The target is a bacterial mobilisation domain-containing protein from Actinomycetes.

Target sequence: MTDQNLDAWQFTCRLNADRADYVRALSDRLEISAAETVRLALDVLTDRVPPSVLEELRELPPETRKELARLTQEVNKIGTNVNQAVRAVNTRVVDEMFILEAEEDGADPEEIEKKRAELGDLRAVIKREMQEVFLELVRLRGELEAACQS

Starting minibinder: SSTIKEYLREIKEHVEELLEMVKELIASVDEDDDEDDDDEERKEEREEEKELYEKIEKGLEIILEILDAFLQ

The two are predicted to dock like this:
Amino acid sequence: MTDQNLDAWQFTCRLNADRADYVRALSDRLEISAAETVRLALDVLTDRVPPSVLEELRELPPETRKELARLTQEVNKIGTNVNQAVRAVNTRVVDEMFILEAEEDGADPEEIEKKRAELGDLRAVIKREMQEVFLELVRLRGELEAACQS
Amino acid sequence: SSTIKEYLREIKEHVEELLEMVKELIASVDEDDDEDDDDEERKEEREEEKELYEKIEKGLEIILEILDAFLQ
């Protein structure tokens, strides 16, 4: 049994010939790795990307496929980070209420200060993730604007 | 080209959902409008958070405008 960090999970599986051929063909057309192709398929499975997008991507010209896949991946990254920020904001609200209640109940001031430091750490994480979203948006905008001018 | 437009419409819908979520985050910061005013450090952090969310909101709006241009 692995004691690896659940934030990043690594596993190995065997693909039959049909699935392996599909992954290779899509990876070649999109000019992305096999691992990235599997991650895209998982995005379809989790309703981040509709299944018909994969079928159409196989038939599009290679340059168009690459640009569309990149757009999809950027939007999915943004969505993941926004969802994480929403969950972290909800956690922050609950923790702030807990601190106020603990202060009214006469909790140890050192323990209250420790909890406030943990909220600061949580806020720093939220800020870092949303700053990455902003940078991803700037990059995506630049790519789309360049495509418009072609 | 019309096939590409179908995919771009689905991506646009996803971006619209994200925009609504970010608008809700901004509104939640505005609702928190001074019950902790005697904690200056918290107030500054909330203002920084709101500014970042507003930048993200504007970025998403620009992406939607560009997607609309592709969909014409």

Every structure and binding outcome here comes from computation, and none has been measured.

## Variant 1

Problem: The binder's I11 packs against the target's L71, V22 grazes V82, and R42 sits near the like-charged R116 and R123. What do I11L, V22L and R42T do together?

Solution: They are predicted to be harmful, and the starting design stays. No reliable complex emerges, so the responsible mutation is unclear.

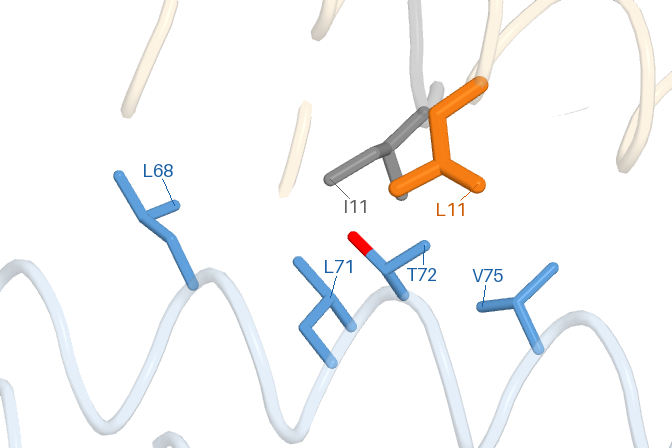
I11L beside the target's L68, L71, T72 and V75, with the old side chain gray, the new one orange and target residues blue. Only one of the repeated predictions is pictured each time, with dashes for its possible hydrogen bonds; the text counts only contacts that most of the models share.

## Variant 2

Problem: The binder's E49 forms a salt bridge with the target's R92. What follows from E49R?

Solution: The prediction is very harmful, with no dependable binding pose. Reversing the charge probably turns attraction to R92 into repulsion.

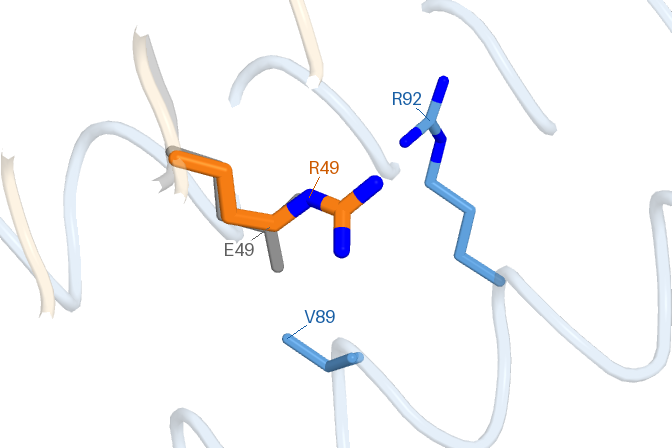
E49R near the target's V89 and R92.

## Variant 3

Problem: I11 contacts the target's L71, while F70 lies against its L144, A147 and C148. How do I11V and F70N fare?

Solution: The pair is predicted to be harmless but brings no gain, and is not kept. V11 only brushes the target's V75, N70 retains C148, and the binder's Y7 gains a hydrogen bond to the backbone of the target's T72. Neither large side chain seems essential.

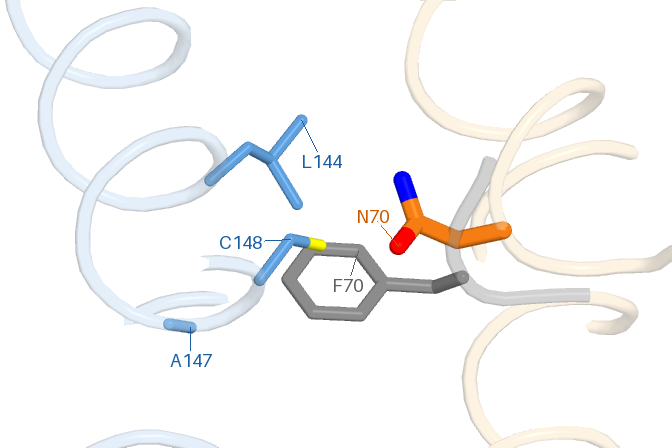
F70N with the target's L144, A147 and C148.

## Variant 4

Problem: L8 skims the target's L68, I62 packs against R141, and I63 meets L137, L140 and R141. What happens with L8M, I62L and I63L?

Solution: This set is predicted to be harmful, and the binder cannot be placed with confidence. All three remain hydrophobic, so side-chain shape may matter somewhere among them.

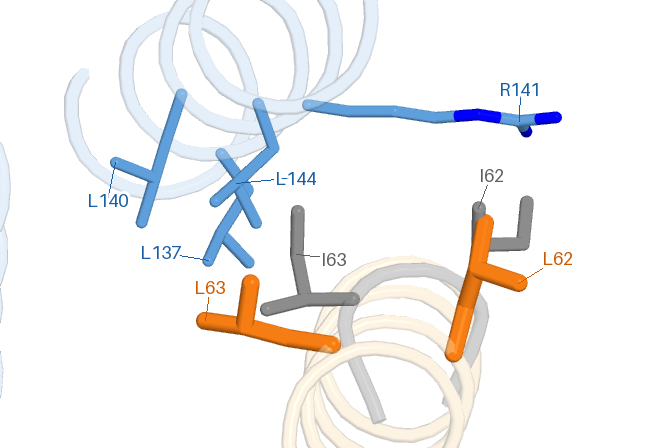
I62L and I63L by the target's L137, L140, R141 and L144.

## Variant 5

Problem: E20 has no lasting target contact, E45 pairs with the target's R123, and K55 rests on its F134. What comes of E20A, E45N and K55M?

Solution: Together they are predicted to be very harmful, leaving no reliable pose. Losing the salt bridge could contribute, but removing three charges may also disturb the binder's own helices.

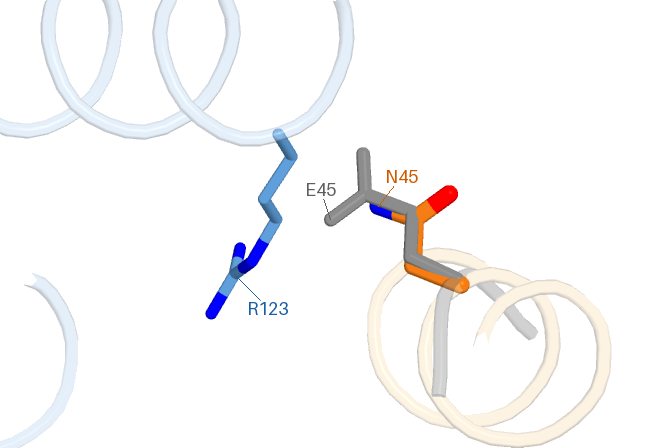
E45N near the target's R123, with the variant laid onto the earlier pose.

## Variant 6

Problem: T3, at the start of the binder's first helix, makes no consistent target contact. What does T3A do?

Solution: It is predicted to be helpful and gives the best design so far. A3 packs against the target's E56 and L57, and its backbone hydrogen-bonds to E56. Small, helix-friendly alanine probably lets this end sit closer. The binder's E6 also reaches the target's V49, while E45 loses its salt bridge.

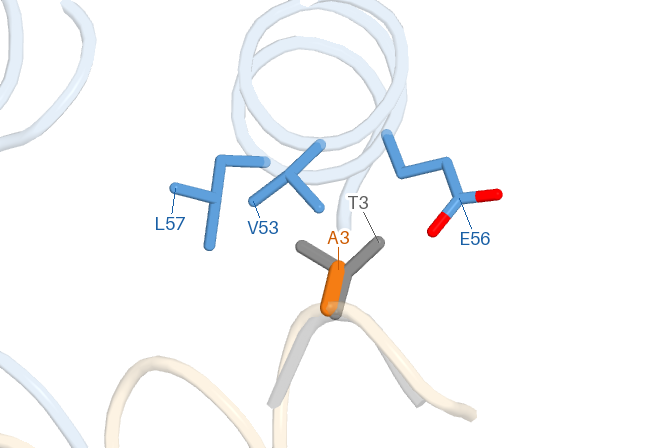
T3A with the target's V53, E56 and L57, the old binder laid onto the new pose.

## Variant 7

Problem: With A3 in place, I11 still contacts the target's L71. How does I11M compare?

Solution: Here the prediction is harmful, so I11 stays. M11 touches both L71 and V75, but the binder's A3 and E6 lose the target's L57 and V49. A longer side chain may displace the helix tip, consistent with the shorter valine being tolerated earlier.

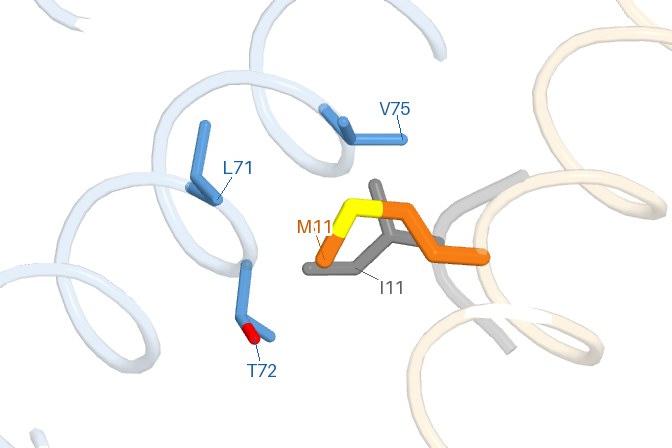
I11M among the target's L71, T72 and V75.

## Variant 8

Problem: I66, in the binder's second helix, packs against the target's L144. What is the effect of I66L?

Solution: The swap is predicted to be harmless, without improving on the best design so far. L66 reaches the target's R141 and E145 as well as L144, so extra contacts need not mean a better design.

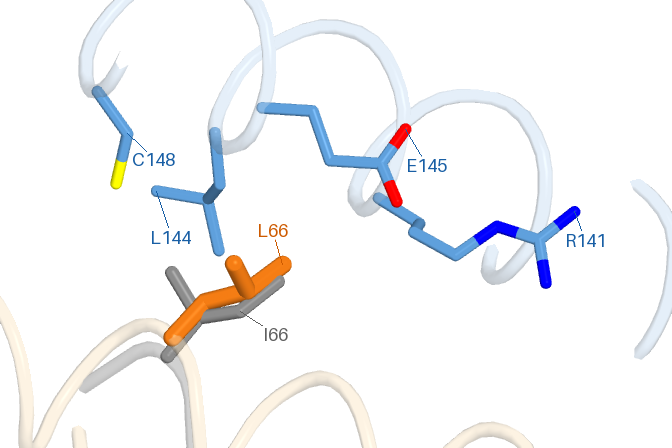
I66L facing the target's R141, L144, E145 and C148.

## Variant 9

Problem: S2 hydrogen-bonds to the target's E56, L25 packs against V86 and V89, and E48 grazes K127. What about S2N, L25H and E48D?

Solution: A very harmful effect is predicted, and no trustworthy complex forms. Polar histidine plausibly suits the two valines poorly, though its effect is not isolated.

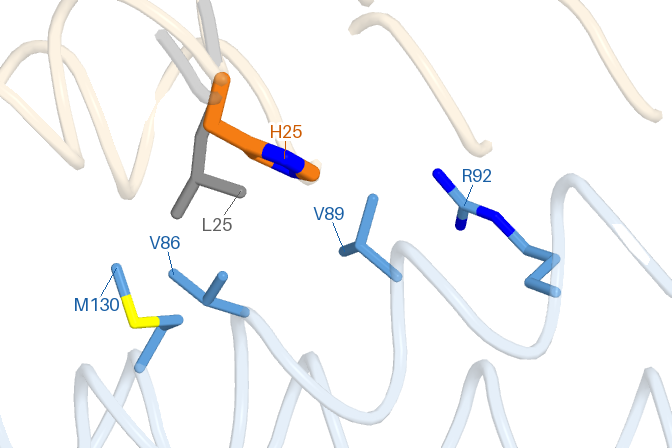
L25H near the target's V86, V89, R92 and M130, with the variant laid onto the earlier pose.

## Variant 10

Problem: Y7 contacts the target's I32 and L68 and hydrogen-bonds to T72. L25 meets the target's V86 and V89, and L52 its M130 and Q131. How do Y7F, L25V and L52P fare?

Solution: They are predicted to be very harmful, with the pose left uncertain. Proline is the leading suspect because it disrupts helical hydrogen bonding, but the other mutations may contribute.

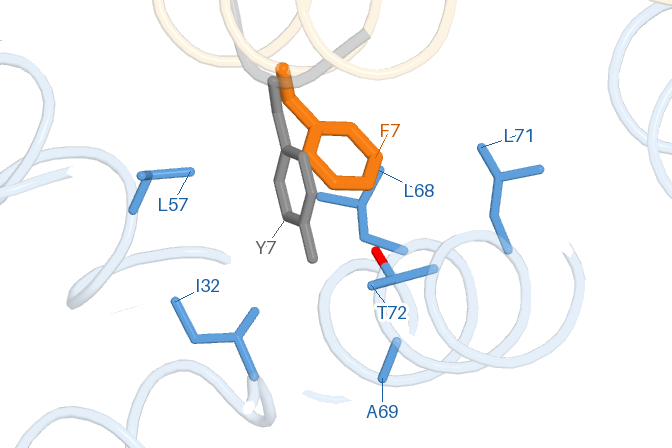
Y7F by the target's I32, L57, L68, L71 and T72, with the variant laid onto the earlier pose.

## Variant 11

Problem: E6 lies against the target's V49, and L8 only brushes its L68 and L71. What do E6M and L8Y do?

Solution: The pair is predicted to be helpful and joins A3 in the best design so far. M6 packs against the target's L40 and L57, while Y8 spans L68, L71 and L144. The binder's Y7 trades its hydrogen bond to the target's T72 for one to the L30 backbone. Fuller coverage of this hydrophobic surface likely explains the gain, though neither mutation can take sole credit.

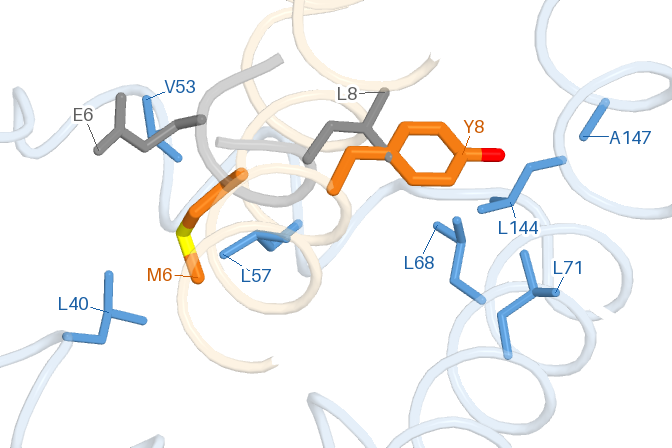
E6M and L8Y with the target's L40, V53, L57, L68, L71, L144 and A147.

## Variant 12

Problem: E10 forms a salt bridge with the target's R39 but sits near the acidic E36 and D43. What does E10D change?

Solution: The mutation is predicted to be harmless, and E10 stays. D10 holds no steady target contact, so lost attraction and lost repulsion may cancel.

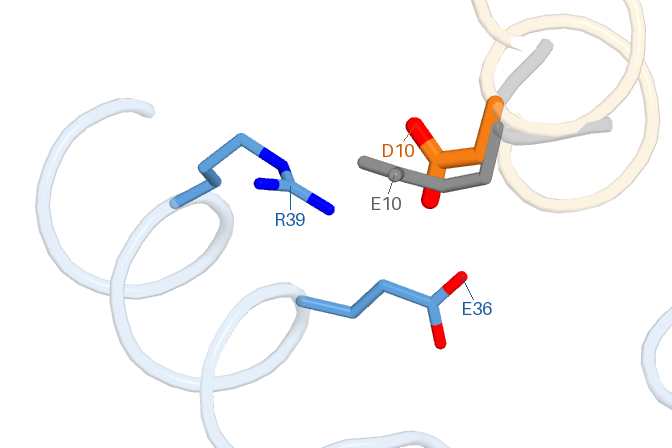
E10D near the target's E36 and R39.

## Variant 13

Problem: Y7 hydrogen-bonds to the target's L30 backbone and packs against I32, L57 and L68. R46 has no stable target contact. What follows from Y7M and R46D?

Solution: Predicted to be harmless overall, the pair offers no advance and is set aside. M7 retains the target's L57 and L68, and D46 forms a salt bridge with its R123. Hydrophobic bulk may suffice at position 7, unless the new bridge masks a loss.

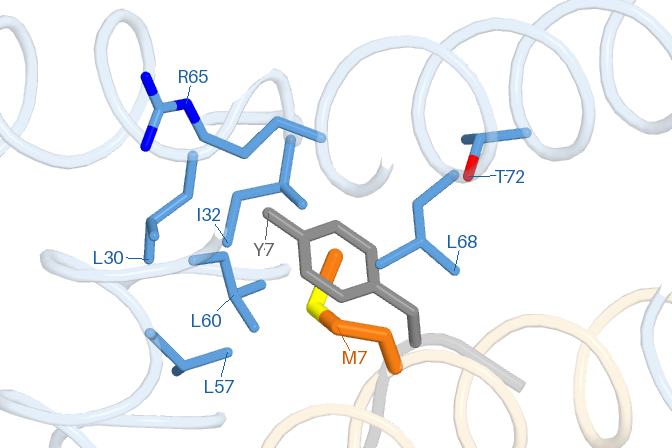
Y7M among the target's L30, I32, L57, L60, R65, L68 and T72.

## Variant 14

Problem: Y7 has those same contacts, while E17 and E45 barely reach the target's L6 and R123, respectively. How do Y7D, E17D and E45H compare?

Solution: This combination is predicted to be very harmful. D7 keeps only the target's L68, and the binder's A3 loses E56 and L57. D17 has no steady contact, and H45 still grazes R123. A short, charged side chain among hydrophobic residues probably loosens the helix tip, though Y7D is not tested alone.

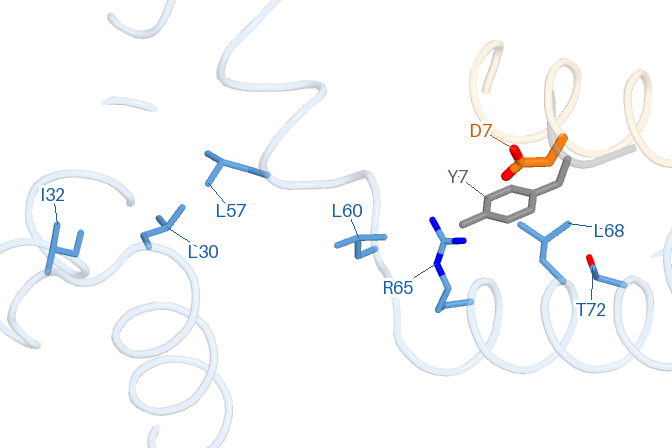
Y7D among the target's L30, I32, L57, L60, R65, L68 and T72.

## Variant 15

Problem: E10 pairs with the target's R39 near E36 and D43, D32 sits close to the like-charged E96, and G59 has no steady target contact. What comes of E10D, D32E and G59V?

Solution: The trio is predicted to be helpful and is carried forward. E32 forms salt bridges with the target's R92 and R123 and packs against V93, though it remains near E96. V59 covers the target's F134, L137 and V138, and D10 pairs with R39. Since E10D alone made little difference, the gain probably comes from glutamate's longer reach, valine's added packing, or both.

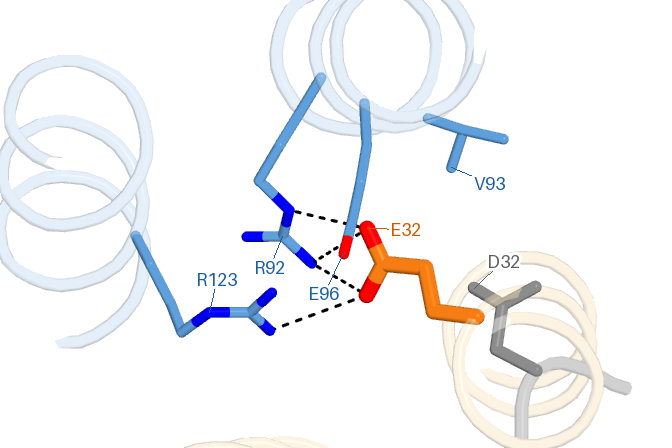
D32E with the target's R92, V93, E96 and R123.

## Variant 16

Problem: E41 makes no regular target contact, and I66 now packs against the target's L144, E145 and C148. What do E41R and I66V do?

Solution: They are predicted to be harmless, and the best design so far stands. R41 remains unengaged and V66 keeps the same partners, suggesting that position 66 accepts several aliphatic shapes.

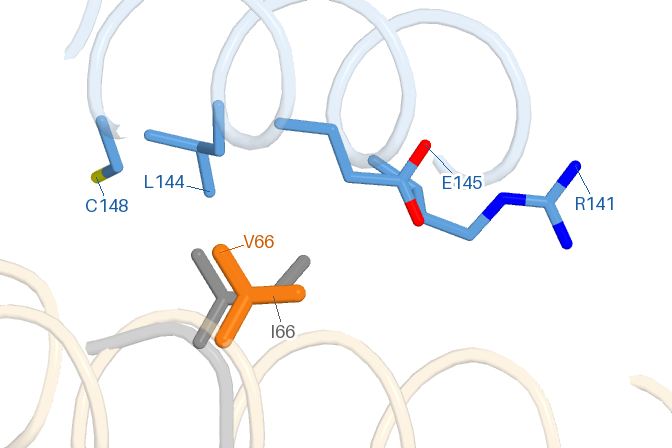
I66V facing the target's R141, L144, E145 and C148.

## Variant 17

Problem: E35 skims the target's M97 and L100, I56 packs against M130 and F134, and L60 meets L137. What happens with E35A, I56D and L60F?

Solution: The prediction is very harmful, with no reliable complex. Aspartate would bury a charge against hydrophobic residues, and phenylalanine may crowd L137, but their effects cannot be separated.

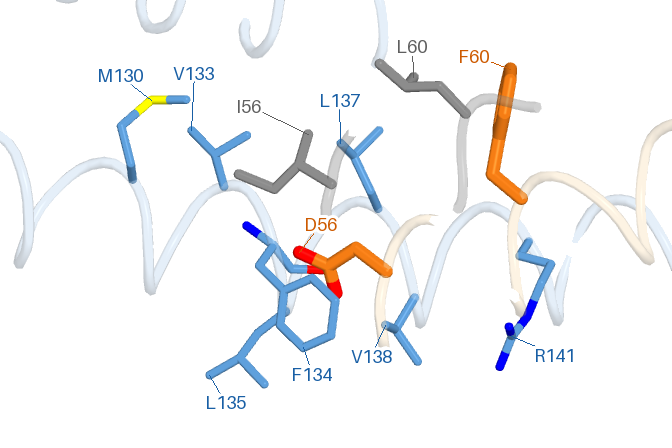
I56D and L60F near the target's M130, V133, F134, L137 and V138, with the variant laid onto the earlier pose.

## What the target wants

The overall best is variant 15, carrying T3A, E6M, L8Y, E10D, D32E and G59V. It is predicted to bind far better than the starting design, with a confidently modelled interface.

Final sequence: SSAIKMYYRDIKEHVEELLEMVKELIASVDEEDDEDDDDEERKEEREEEKELYEKIEKVLEIILEILDAFLQ

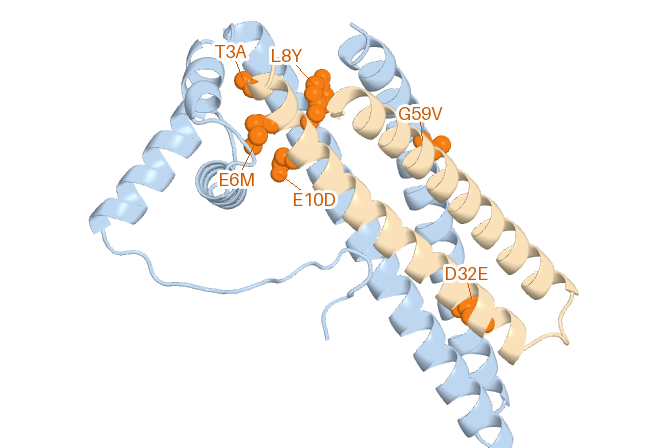
The final complex, with the target pale blue, the binder pale orange and side chains that differ from the start as orange spheres.

The predictions favor two helices with hydrophobic faces. On the binder's first, a small residue at 3 fits by the target's E56 and L57, while large, mostly nonpolar residues at 6, 7 and 8 cover L40, L57, L68 and L71. The binder's L18, M21 and L25 continue along the target's I78 to V89. On the second helix, nonpolar residues at 52, 56, 59, 60 and 63 line the target's M130 to R141, while 66 and 70 appear more tolerant. Glutamates at binder positions 32 and 49 suit the target's R92 and R123.

The predictions disfavor a positive charge at binder position 49 and methionine at 11. With less certainty, because these mutations come in groups, they also argue against aspartate at 7 or 56, histidine at 25 and proline within a helix.